# Antibody Fv variants against an elongation factor domain

The target was an elongation factor EFG domain-containing protein from Eubacteriales.

Target sequence: MAFKIAGSMAFKDAMKKAGGILLEPIMKVIVVVPEDYMGDVIGNINSRRGRIEGMEARSGAQEIRAFVPLSEMFGYATDLRSRTQGRGNYSMEFDHYEQCPKSIQDKVIADAK

Starting Fv, with heavy (HC) and light (LC) chains each numbered sequentially: VH: QVQLQESGPGLVKPSETLSLTCTVSGFSISNYFWHWVRQAPGKGLEWLGVIRGAGSPKYNTPFTSRLTISVDTSKNQFSLKLSSVTAADTAVYYCARLNGYDGDHWGQGTLVTVSS VL: EIVLTQSPDFQSVTPKEKVTITCRASQSVFILLHWYQQKPDQSPKLLIKHATKLQSGIPSRFSGSGSGTDFTLTINSLEAEDAATYYCQQHLTAPYTFGQGTKLEIK

A model of the two together, with the target as the first chain:
């Protein structure tokens, strides 16, 4: 039985009682940066458990498309500005739920105690 | 667990259309990128294309005029059609879900022979 | 299109030796390079993701290194079951091309 992350305490309690699989929201993230910053941005997305889907050239910049867990997007706006000297922009929207990695599931369960 | 299964004719005549279907079980097809990869006998892996749900497919350059990849979400399937085939299109065809947290999921592969 | 060139095309190796396979990309793919193992009549199996990340269930004798254009797959102390063909693949942008493959055989 799989459960979606949809709020903090009630969701954690249901997960513990059911012993089920924890799902987390995955965001579709679009980052637009000048080419010089791509390596730093790709590395940072990867460190946030992100999955790069691809990239395309866009009027004077590069568009990077990625899927990143919502929990890893906290502070991203500030981090992106710092890494790109204010020249990077991003948008994100909910895309889907996925099963959490075991380490994340264990952490969520531990925090609920 | 996610399982992928290719199905379709194993023999196709030259100049006709090769048509394969990948049936996905254990997971919704709508959310991920679904790939076709082929391998001619004794040769390396060749990436053909990718599709996501109702999104537009992307194709490897030599196949843009002959290849169609599509999704049927109601059947949890995605499909490949390769038109105007020749003997050079004889290969094992794999469907796959790549780049997931849980690693990759590949079908078993299905040999398609193009012969008169 | 990003071309991946592997070296060598073929290598005959003694068990327990260290094996190194290289993959060179025609342009930077950053860390977005994967390594696959394929045994005869089997589907490819992902070994290494994002240049260095060993996948679950893959023996620790396998490792990957590199970034940008030059990447290496290393097998420390080769086992008989490691005889296979190895492929690199880039996942920066479509088409997500594969290298031509490196076939390893046991002496």
């Amino acid at each position: 039985m799989a459960f979606k992350i949809a709020g903090s305490m009630a969701f954690k309690d249901a997960m513990k009682k059911a012993g089920g699989i924890l799902l987390e929201p995955i965001m579709k993230v679009i980052v637009v940066v000048p080419e010089d910053y791509m390596g730093d941005v790709i590395g940072n997305i990867n460190s946030r458990r992100g999955r790069i889907e691809g990239m395309e050239a866009r009027s004077g910049a590069q568009e990077i498309r990625a899927f990143v867990p919502l929990s890893e997007m906290f502070g991203y706006a500030t981090d992106l500005r710092s890494r790109t000297q204010g020249r990077g922009n991003y948008s994100m929207e909910f895309d889907h739920y996925e099963q959490c990695p075991k380490s994340i599931q264990d952490k969520v369960i531990a925090d609920a105690k | 667990q996610v399982q992928l299964q290719e199905s379709g004719p194993g023999l196709v005549k030259p100049s006709e259309t090769l048509s394969l279907t990948c049936t996905v079980s254990g997971f919704s097809i709508s959310n991920y990128f679904w790939h076709w990869v082929r391998q001619a006998p004794g040769k390396g892996l060749e990436w053909l294309g990718v599709i996501r749900g109702a999104g537009s497919p992307k194709y490897n350059t030599p196949f843009t005029s002959r290849l169609t990849i599509s999704v049927d979400t109601s059947k949890n399937q995605f499909s490949l059609k390769l038109s105007s085939v020749t003997a050079a299109d004889t290969a094992v065809y794999y469907c796959a879900r790549l780049n997931g947290y849980d690693g990759d999921h590949w079908g078993q592969g299905t040999l398609v022979t193009v012969s008169s | 299109e990003i071309v991946l060139t592997q070296s060598p095309d073929f290598q005959s190796v003694t068990p327990k030796e260290k094996v190194t396979i290289t993959c060179r990309a025609s342009q930077s793919v950053f860390i977005l390079l994967h390594w696959y193992q394929q045994k005869p009549d089997q589907s490819p199996k992902l070994l290494i993701k994002h240049a260095t990340k060993l996948q679950s269930g893959i023996p620790s004798r396998f490792s990957g290194s590199g970034s940008g254009t030059d990447f290496t797959l290393t097998i420390n102390s080769l086992e008989a079951e490691d005889a296979a063909t190895y492929y690199c693949q880039q996942h920066l942008t479509a088409p997500y091309t594969f290298g031509q493959g490196t076939k390893l055989e046991i002496k």

All structures and outcomes described here were predicted by computation, and none was measured experimentally.

## Step 1

With HC Asn99Pro and HC Tyr101Leu, the Fv was predicted to bind far worse than the starting design, the initial reference. HC Asn99 had hydrogen-bonded to target Arg51 and the Ile52 backbone, while HC Tyr101 had rested against target Arg49, Pro69 and Glu98. The variant could not be placed reliably. Proline cannot donate hydrogen bonds, a plausible cost, although neither edit was tested alone.

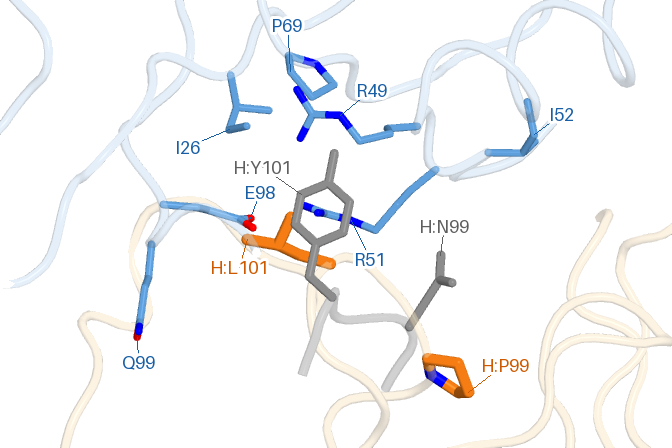
HC Asn99Pro and Tyr101Leu, overlaid on the reference pose near target Arg49, Arg51, Ile52 and Glu98, with old side chains gray, new ones orange and target residues blue. These views use one predicted model apiece and draw its polar contacts as dashes; only those that persist from model to model count as bonds in the text.

## Step 2

HC Arg52Gln and LC Ile31Ser sent computed binding sharply down. The arginine had formed a salt bridge with target Asp95 and lain against Phe67, and the isoleucine had contacted target Asn46. No dependable complex emerged, but neutral glutamine cannot sustain a salt bridge, which may explain part of the loss.

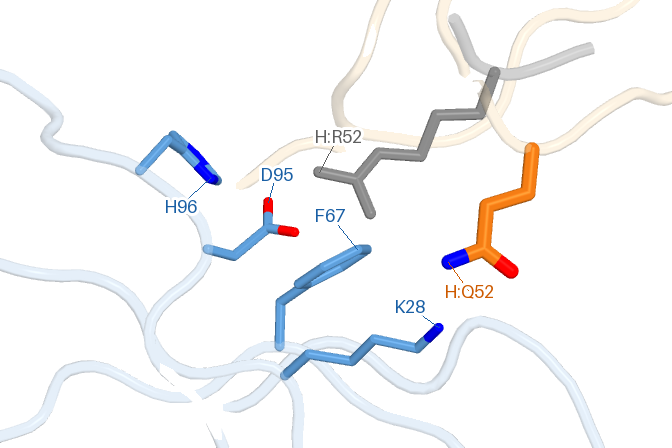
HC Arg52Gln beside target Phe67 and Asp95.

## Step 3

The predicted effect of HC Gly100Phe with LC Phe30Ala was strongly negative. LC Phe30 had covered Met38, Gly39 and Ile42 on a helical part of the target, whereas HC Gly100 had only grazed target Arg51. Alanine may have uncovered the hydrophobic patch, or the new ring may have crowded CDR-H3. The resulting structure was too uncertain to tell.

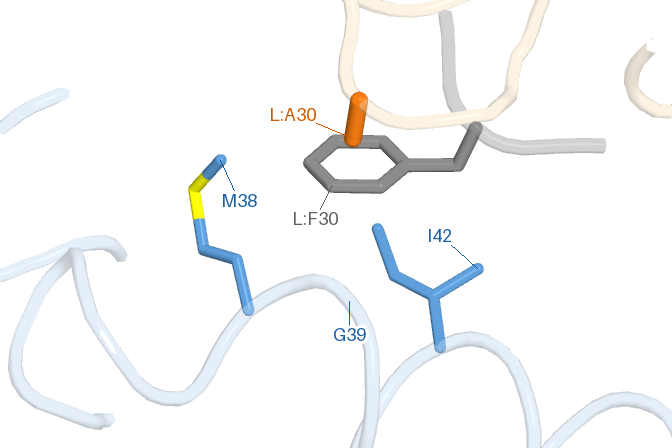
LC Phe30Ala with target Met38, Gly39 and Ile42.

## Step 4

HC Asn31Gln and LC Leu92Pro left computed binding about level and were not kept. The glutamine retained contact with target His96 and also reached Glu98. The proline met target Ile52, Glu53 and Gly54 instead of Met55, while LC Phe30 exchanged target Gly39 and Ile42 for Glu35, Met55 and Gln62. Gains and losses apparently balanced.

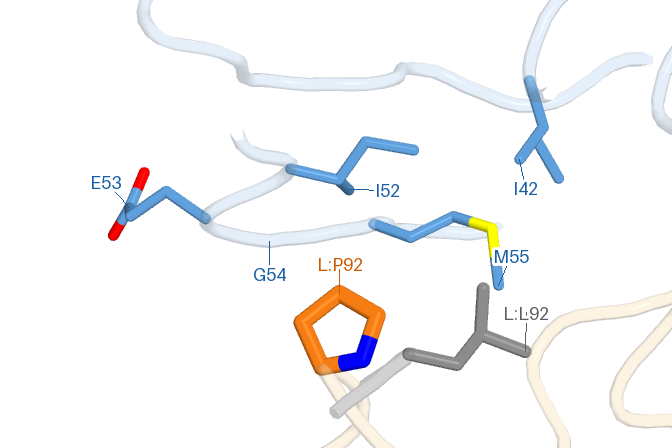
LC Leu92Pro near target Ile52, Glu53, Gly54 and Met55.

## Step 5

The variant carrying HC Phe33Asn and LC Tyr96Phe was expected to be a weaker binder. HC Phe33 had packed against target Glu53 and Phe67, whereas asparagine offered only a hydrogen bond to Glu53. Removing the LC Tyr96 hydroxyl also removed a hydrogen bond to that glutamate's backbone. Either loss could have contributed.

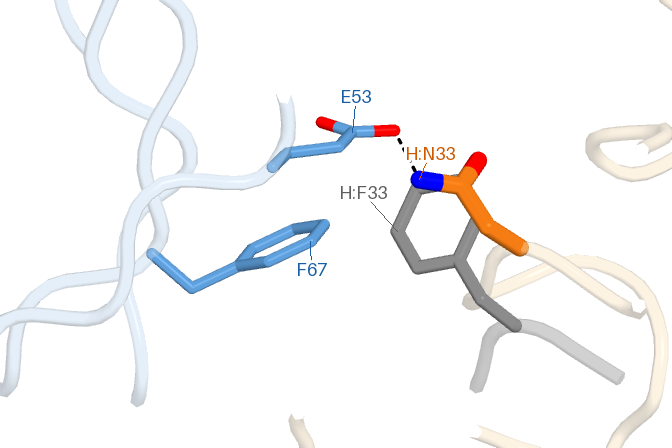
HC Phe33Asn beside target Glu53 and Phe67.

## Step 6

LC Ile31Leu and LC Thr93Lys had a positive predicted effect, and this variant became the reference. The leucine only brushed target Gly43 and Asn46, where isoleucine had packed against Asn46. Lysine, however, lay against target Met55, which threonine had scarcely reached. Its long aliphatic stem may have suited the methionine, though the credit could not be divided.

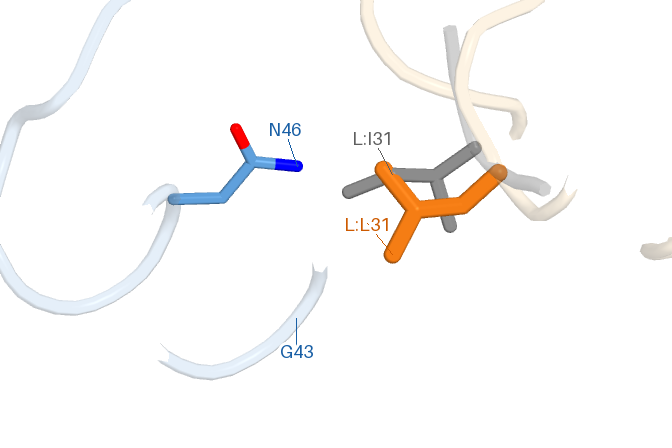
LC Ile31Leu near target Gly43 and Asn46.

## Step 7

LC Phe30Tyr with LC Leu31Phe was predicted to bind about as well as the reference, which stood. Tyrosine covered target Met38, Gly39 and Ile42 just as phenylalanine had. The new ring at LC position 31 turned glancing contact into packing against target Ile42, Gly43 and Asn46, yet the pair gained nothing evident.

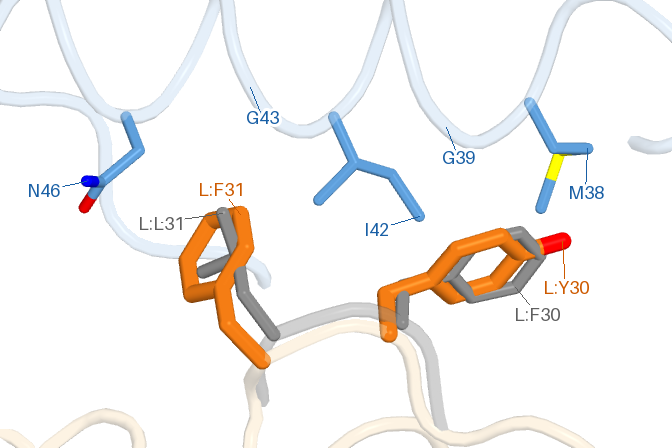
LC Phe30Tyr and Leu31Phe along target Met38, Gly39, Ile42, Gly43 and Asn46.

## Step 8

After HC Ser56Pro and HC Tyr101Glu, computed binding went up, and both edits were carried forward. The tyrosine had by then only skimmed the target. Glutamate formed a salt bridge with target Arg49, despite the like charge of nearby Glu24. Elsewhere, LC His91 gained a hydrogen bond to target Glu53, and HC Tyr32 lost its hydrogen bond to target Glu98. The charge pair was a plausible cause. HC position 56 made no lasting contact before or after, although proline might have stiffened its loop.

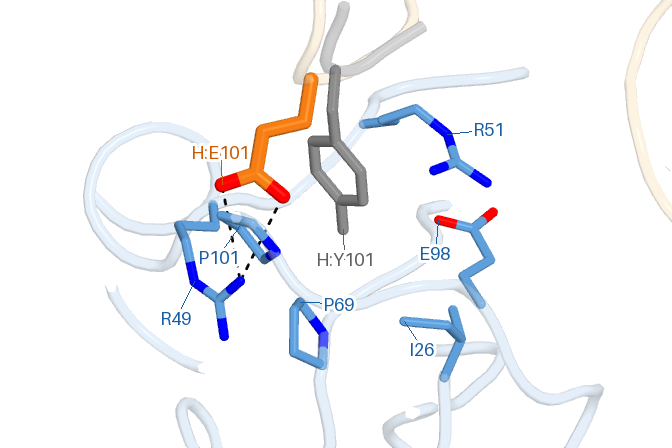
HC Tyr101Glu among target Arg49, Arg51, Pro69 and Glu98.

## Step 9

HC Glu101Asp and LC Leu92Asp were expected to give a much weaker binder. The glutamate had paired with target Arg49, and the leucine had leaned on target Met55. The shorter acid may have fallen short of the arginine, and a charge beside methionine may have been costly to bury. Without a trustworthy pose, both remained conjectures.

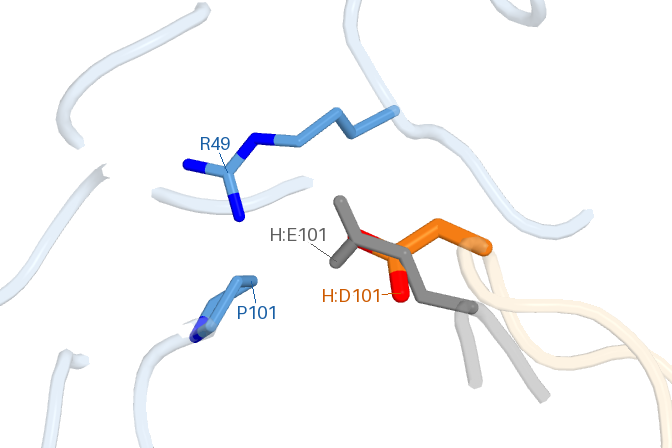
HC Glu101Asp near target Arg49 and Pro101.

## Step 10

Combining HC Tyr32Lys with HC Phe33Tyr had a large negative predicted effect. HC Tyr32 had packed against target Glu98, and HC Phe33 against target Glu53 and Phe67. The variant had no well-defined binding mode. Lysine might have complemented Glu98 in charge, but it sacrificed a flat ring, and the added hydroxyl next door may have lacked room.

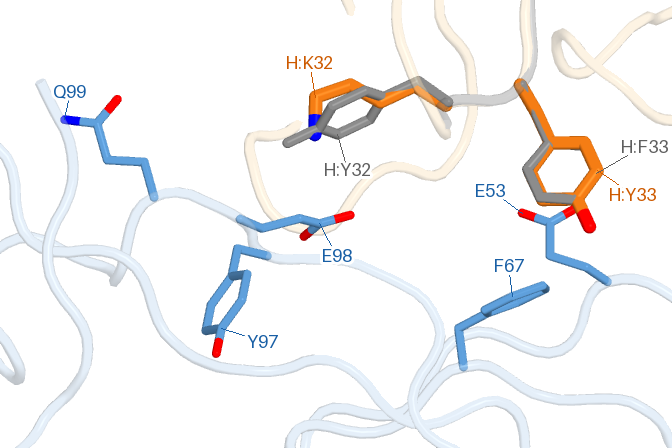
HC Tyr32Lys and Phe33Tyr, overlaid on the reference pose near target Glu53, Phe67 and Glu98.

## Step 11

With HC Tyr32Phe and LC Leu32Tyr, computed binding went down steeply. HC Tyr32 had contacted target Glu98, and LC Leu32 had nestled against target Ile42 and Ile52. Tyrosine may have been too bulky or polar for that aliphatic site. The complex could not be modelled with confidence, however, and the lost HC hydroxyl might also have mattered.

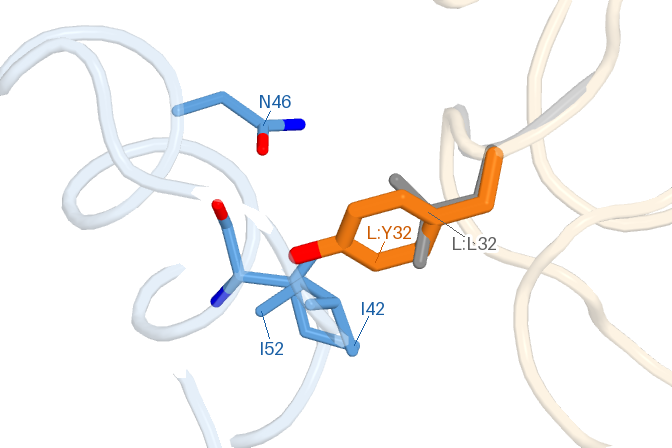
LC Leu32Tyr, overlaid on the reference pose near target Ile42, Asn46 and Ile52.

## Step 12

The Fv with HC Gly55Glu and LC Phe30Tyr was predicted to bind better and became the reference. Where glycine had made no stable contact, glutamate formed a salt bridge with target Arg65, although HC Arg52 now also lay near that positive charge. Tyrosine kept the packing against target Met38, Gly39 and Ile42. Since it had also belonged to the neutral pair in step 7, the salt bridge seemed the likelier contributor.

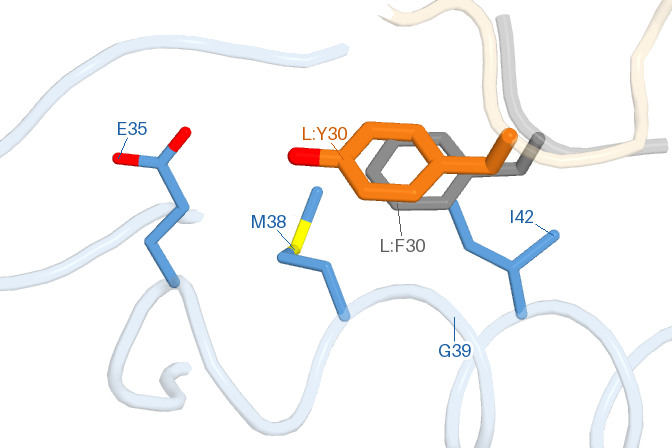
LC Phe30Tyr with target Glu35, Met38, Gly39 and Ile42.

## Step 13

The predicted effect of LC Leu31Asp and LC Lys93Ile was roughly neutral, so neither was retained. Aspartate replaced leucine's faint contacts with a hydrogen bond to target Asn46. Isoleucine met target Met55 as lysine had, suggesting that nonpolar contact mattered more there than charge.

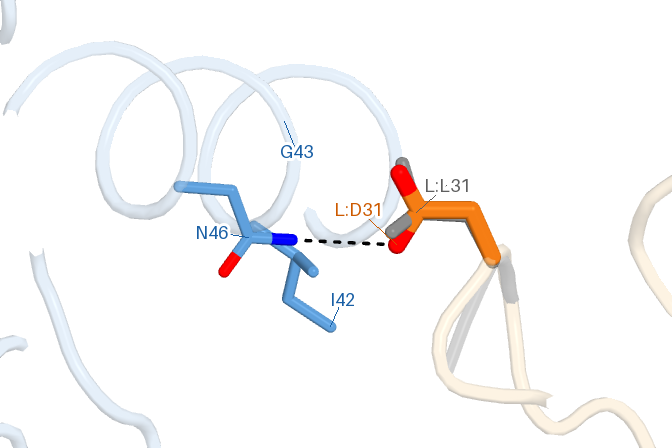
LC Leu31Asp beside target Ile42, Gly43 and Asn46.

## Step 14

HC Phe33Ile and LC His50Thr brought computed binding down. Threonine preserved histidine's contact with target Asn46, while isoleucine kept target Glu53 but lost Phe67. Other contacts shifted too: HC Glu55 gained a salt bridge to target Lys28, HC Asn99 traded target Glu53 for Arg51, and HC Tyr32 left target Glu98. As in step 5, the decline accompanied lost contact with Phe67, hinting that aromatic packing mattered.

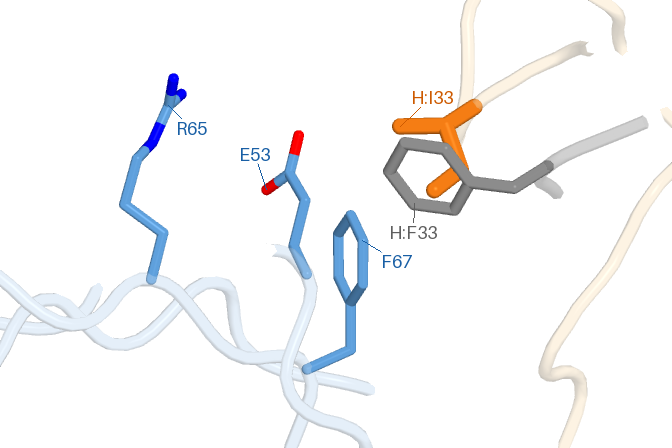
HC Phe33Ile near target Glu53, Arg65 and Phe67.

## Step 15

HC Phe33Gly together with HC Asn99Phe was predicted to bind far worse. HC Phe33 had covered target Glu53 and Phe67, and HC Asn99 had hydrogen-bonded to target Glu53 and the Ile52 backbone. No credible arrangement was found for the variant. Glycine offered no side chain for packing and the new ring no polar group, so both edits may have hurt.

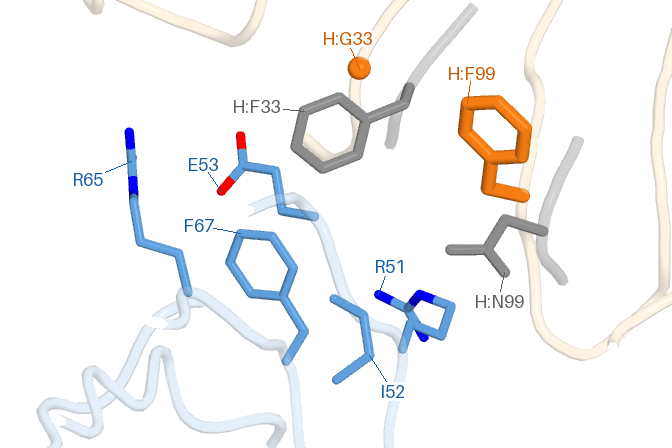
HC Phe33Gly and Asn99Phe among target Arg51, Ile52, Glu53 and Phe67.

## Step 16

HC Gly100Asp and LC Leu31Ile left computed binding essentially unchanged, and the reference stayed. Like glycine, aspartate made only marginal contact with target Arg51, forming no salt bridge despite the opposite charge. Isoleucine restored packing against target Asn46, and LC His50 regained a hydrogen bond to it, without a net benefit.

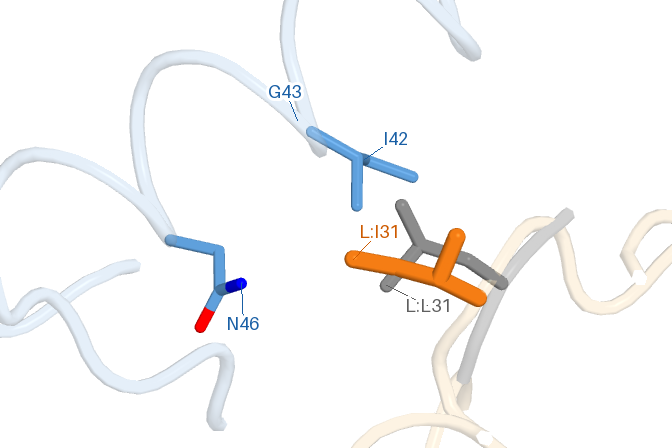
LC Leu31Ile beside target Ile42, Gly43 and Asn46.

## The final design

The best design came from step 12 and was expected to be a far stronger binder than the start, with a confidently modelled interface. It carried HC Gly55Glu, Ser56Pro and Tyr101Glu, together with LC Phe30Tyr, Ile31Leu and Thr93Lys.

Final Fv: VH: QVQLQESGPGLVKPSETLSLTCTVSGFSISNYFWHWVRQAPGKGLEWLGVIRGAEPPKYNTPFTSRLTISVDTSKNQFSLKLSSVTAADTAVYYCARLNGEDGDHWGQGTLVTVSS VL: EIVLTQSPDFQSVTPKEKVTITCRASQSVYLLLHWYQQKPDQSPKLLIKHATKLQSGIPSRFSGSGSGTDFTLTINSLEAEDAATYYCQQHLKAPYTFGQGTKLEIK

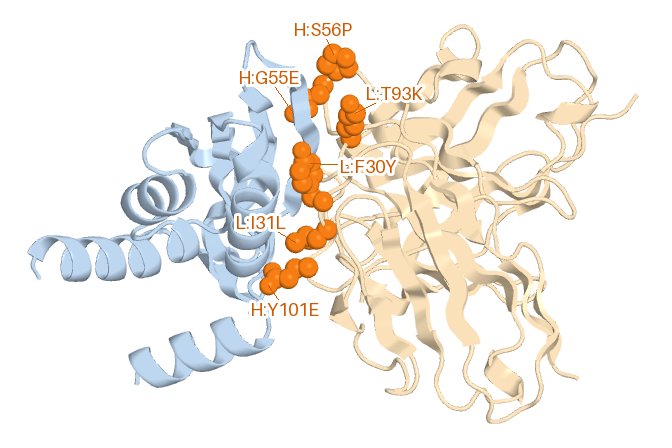
The final complex, with the target pale blue, the binder pale orange and side chains that differ from the start as orange spheres.

## What the target wanted from a binder

The predictions favored charged side chains that actually reached their partners: HC Glu101 for target Arg49, HC Glu55 for target Arg65, and HC Arg52 for target Asp95. Because edits came in pairs, these and the other preferences for single positions remained inferences.

For packing, they favored phenylalanine at HC position 33 against target Glu53 and Phe67, tyrosine at HC position 32 against target Glu98, an aromatic ring at LC position 30 over target Met38, Gly39 and Ile42, and leucine at LC position 32 against target Ile42 and Ile52. HC Asn99 supplied hydrogen bonds to the target strand bearing Ile52 and Glu53. Lysine or isoleucine at LC position 93 suited target Met55, while LC position 31 accepted aliphatic, aromatic and acidic residues.

The predictions argued against replacing HC Phe33, Arg52 or Asn99, removing the ring at LC position 30, enlarging LC Leu32, or combining a shorter acid at HC position 101 with an acid at LC position 92. Computed binding rose in variants that preserved the central packing and hydrogen bonds while adding complementary contacts around them.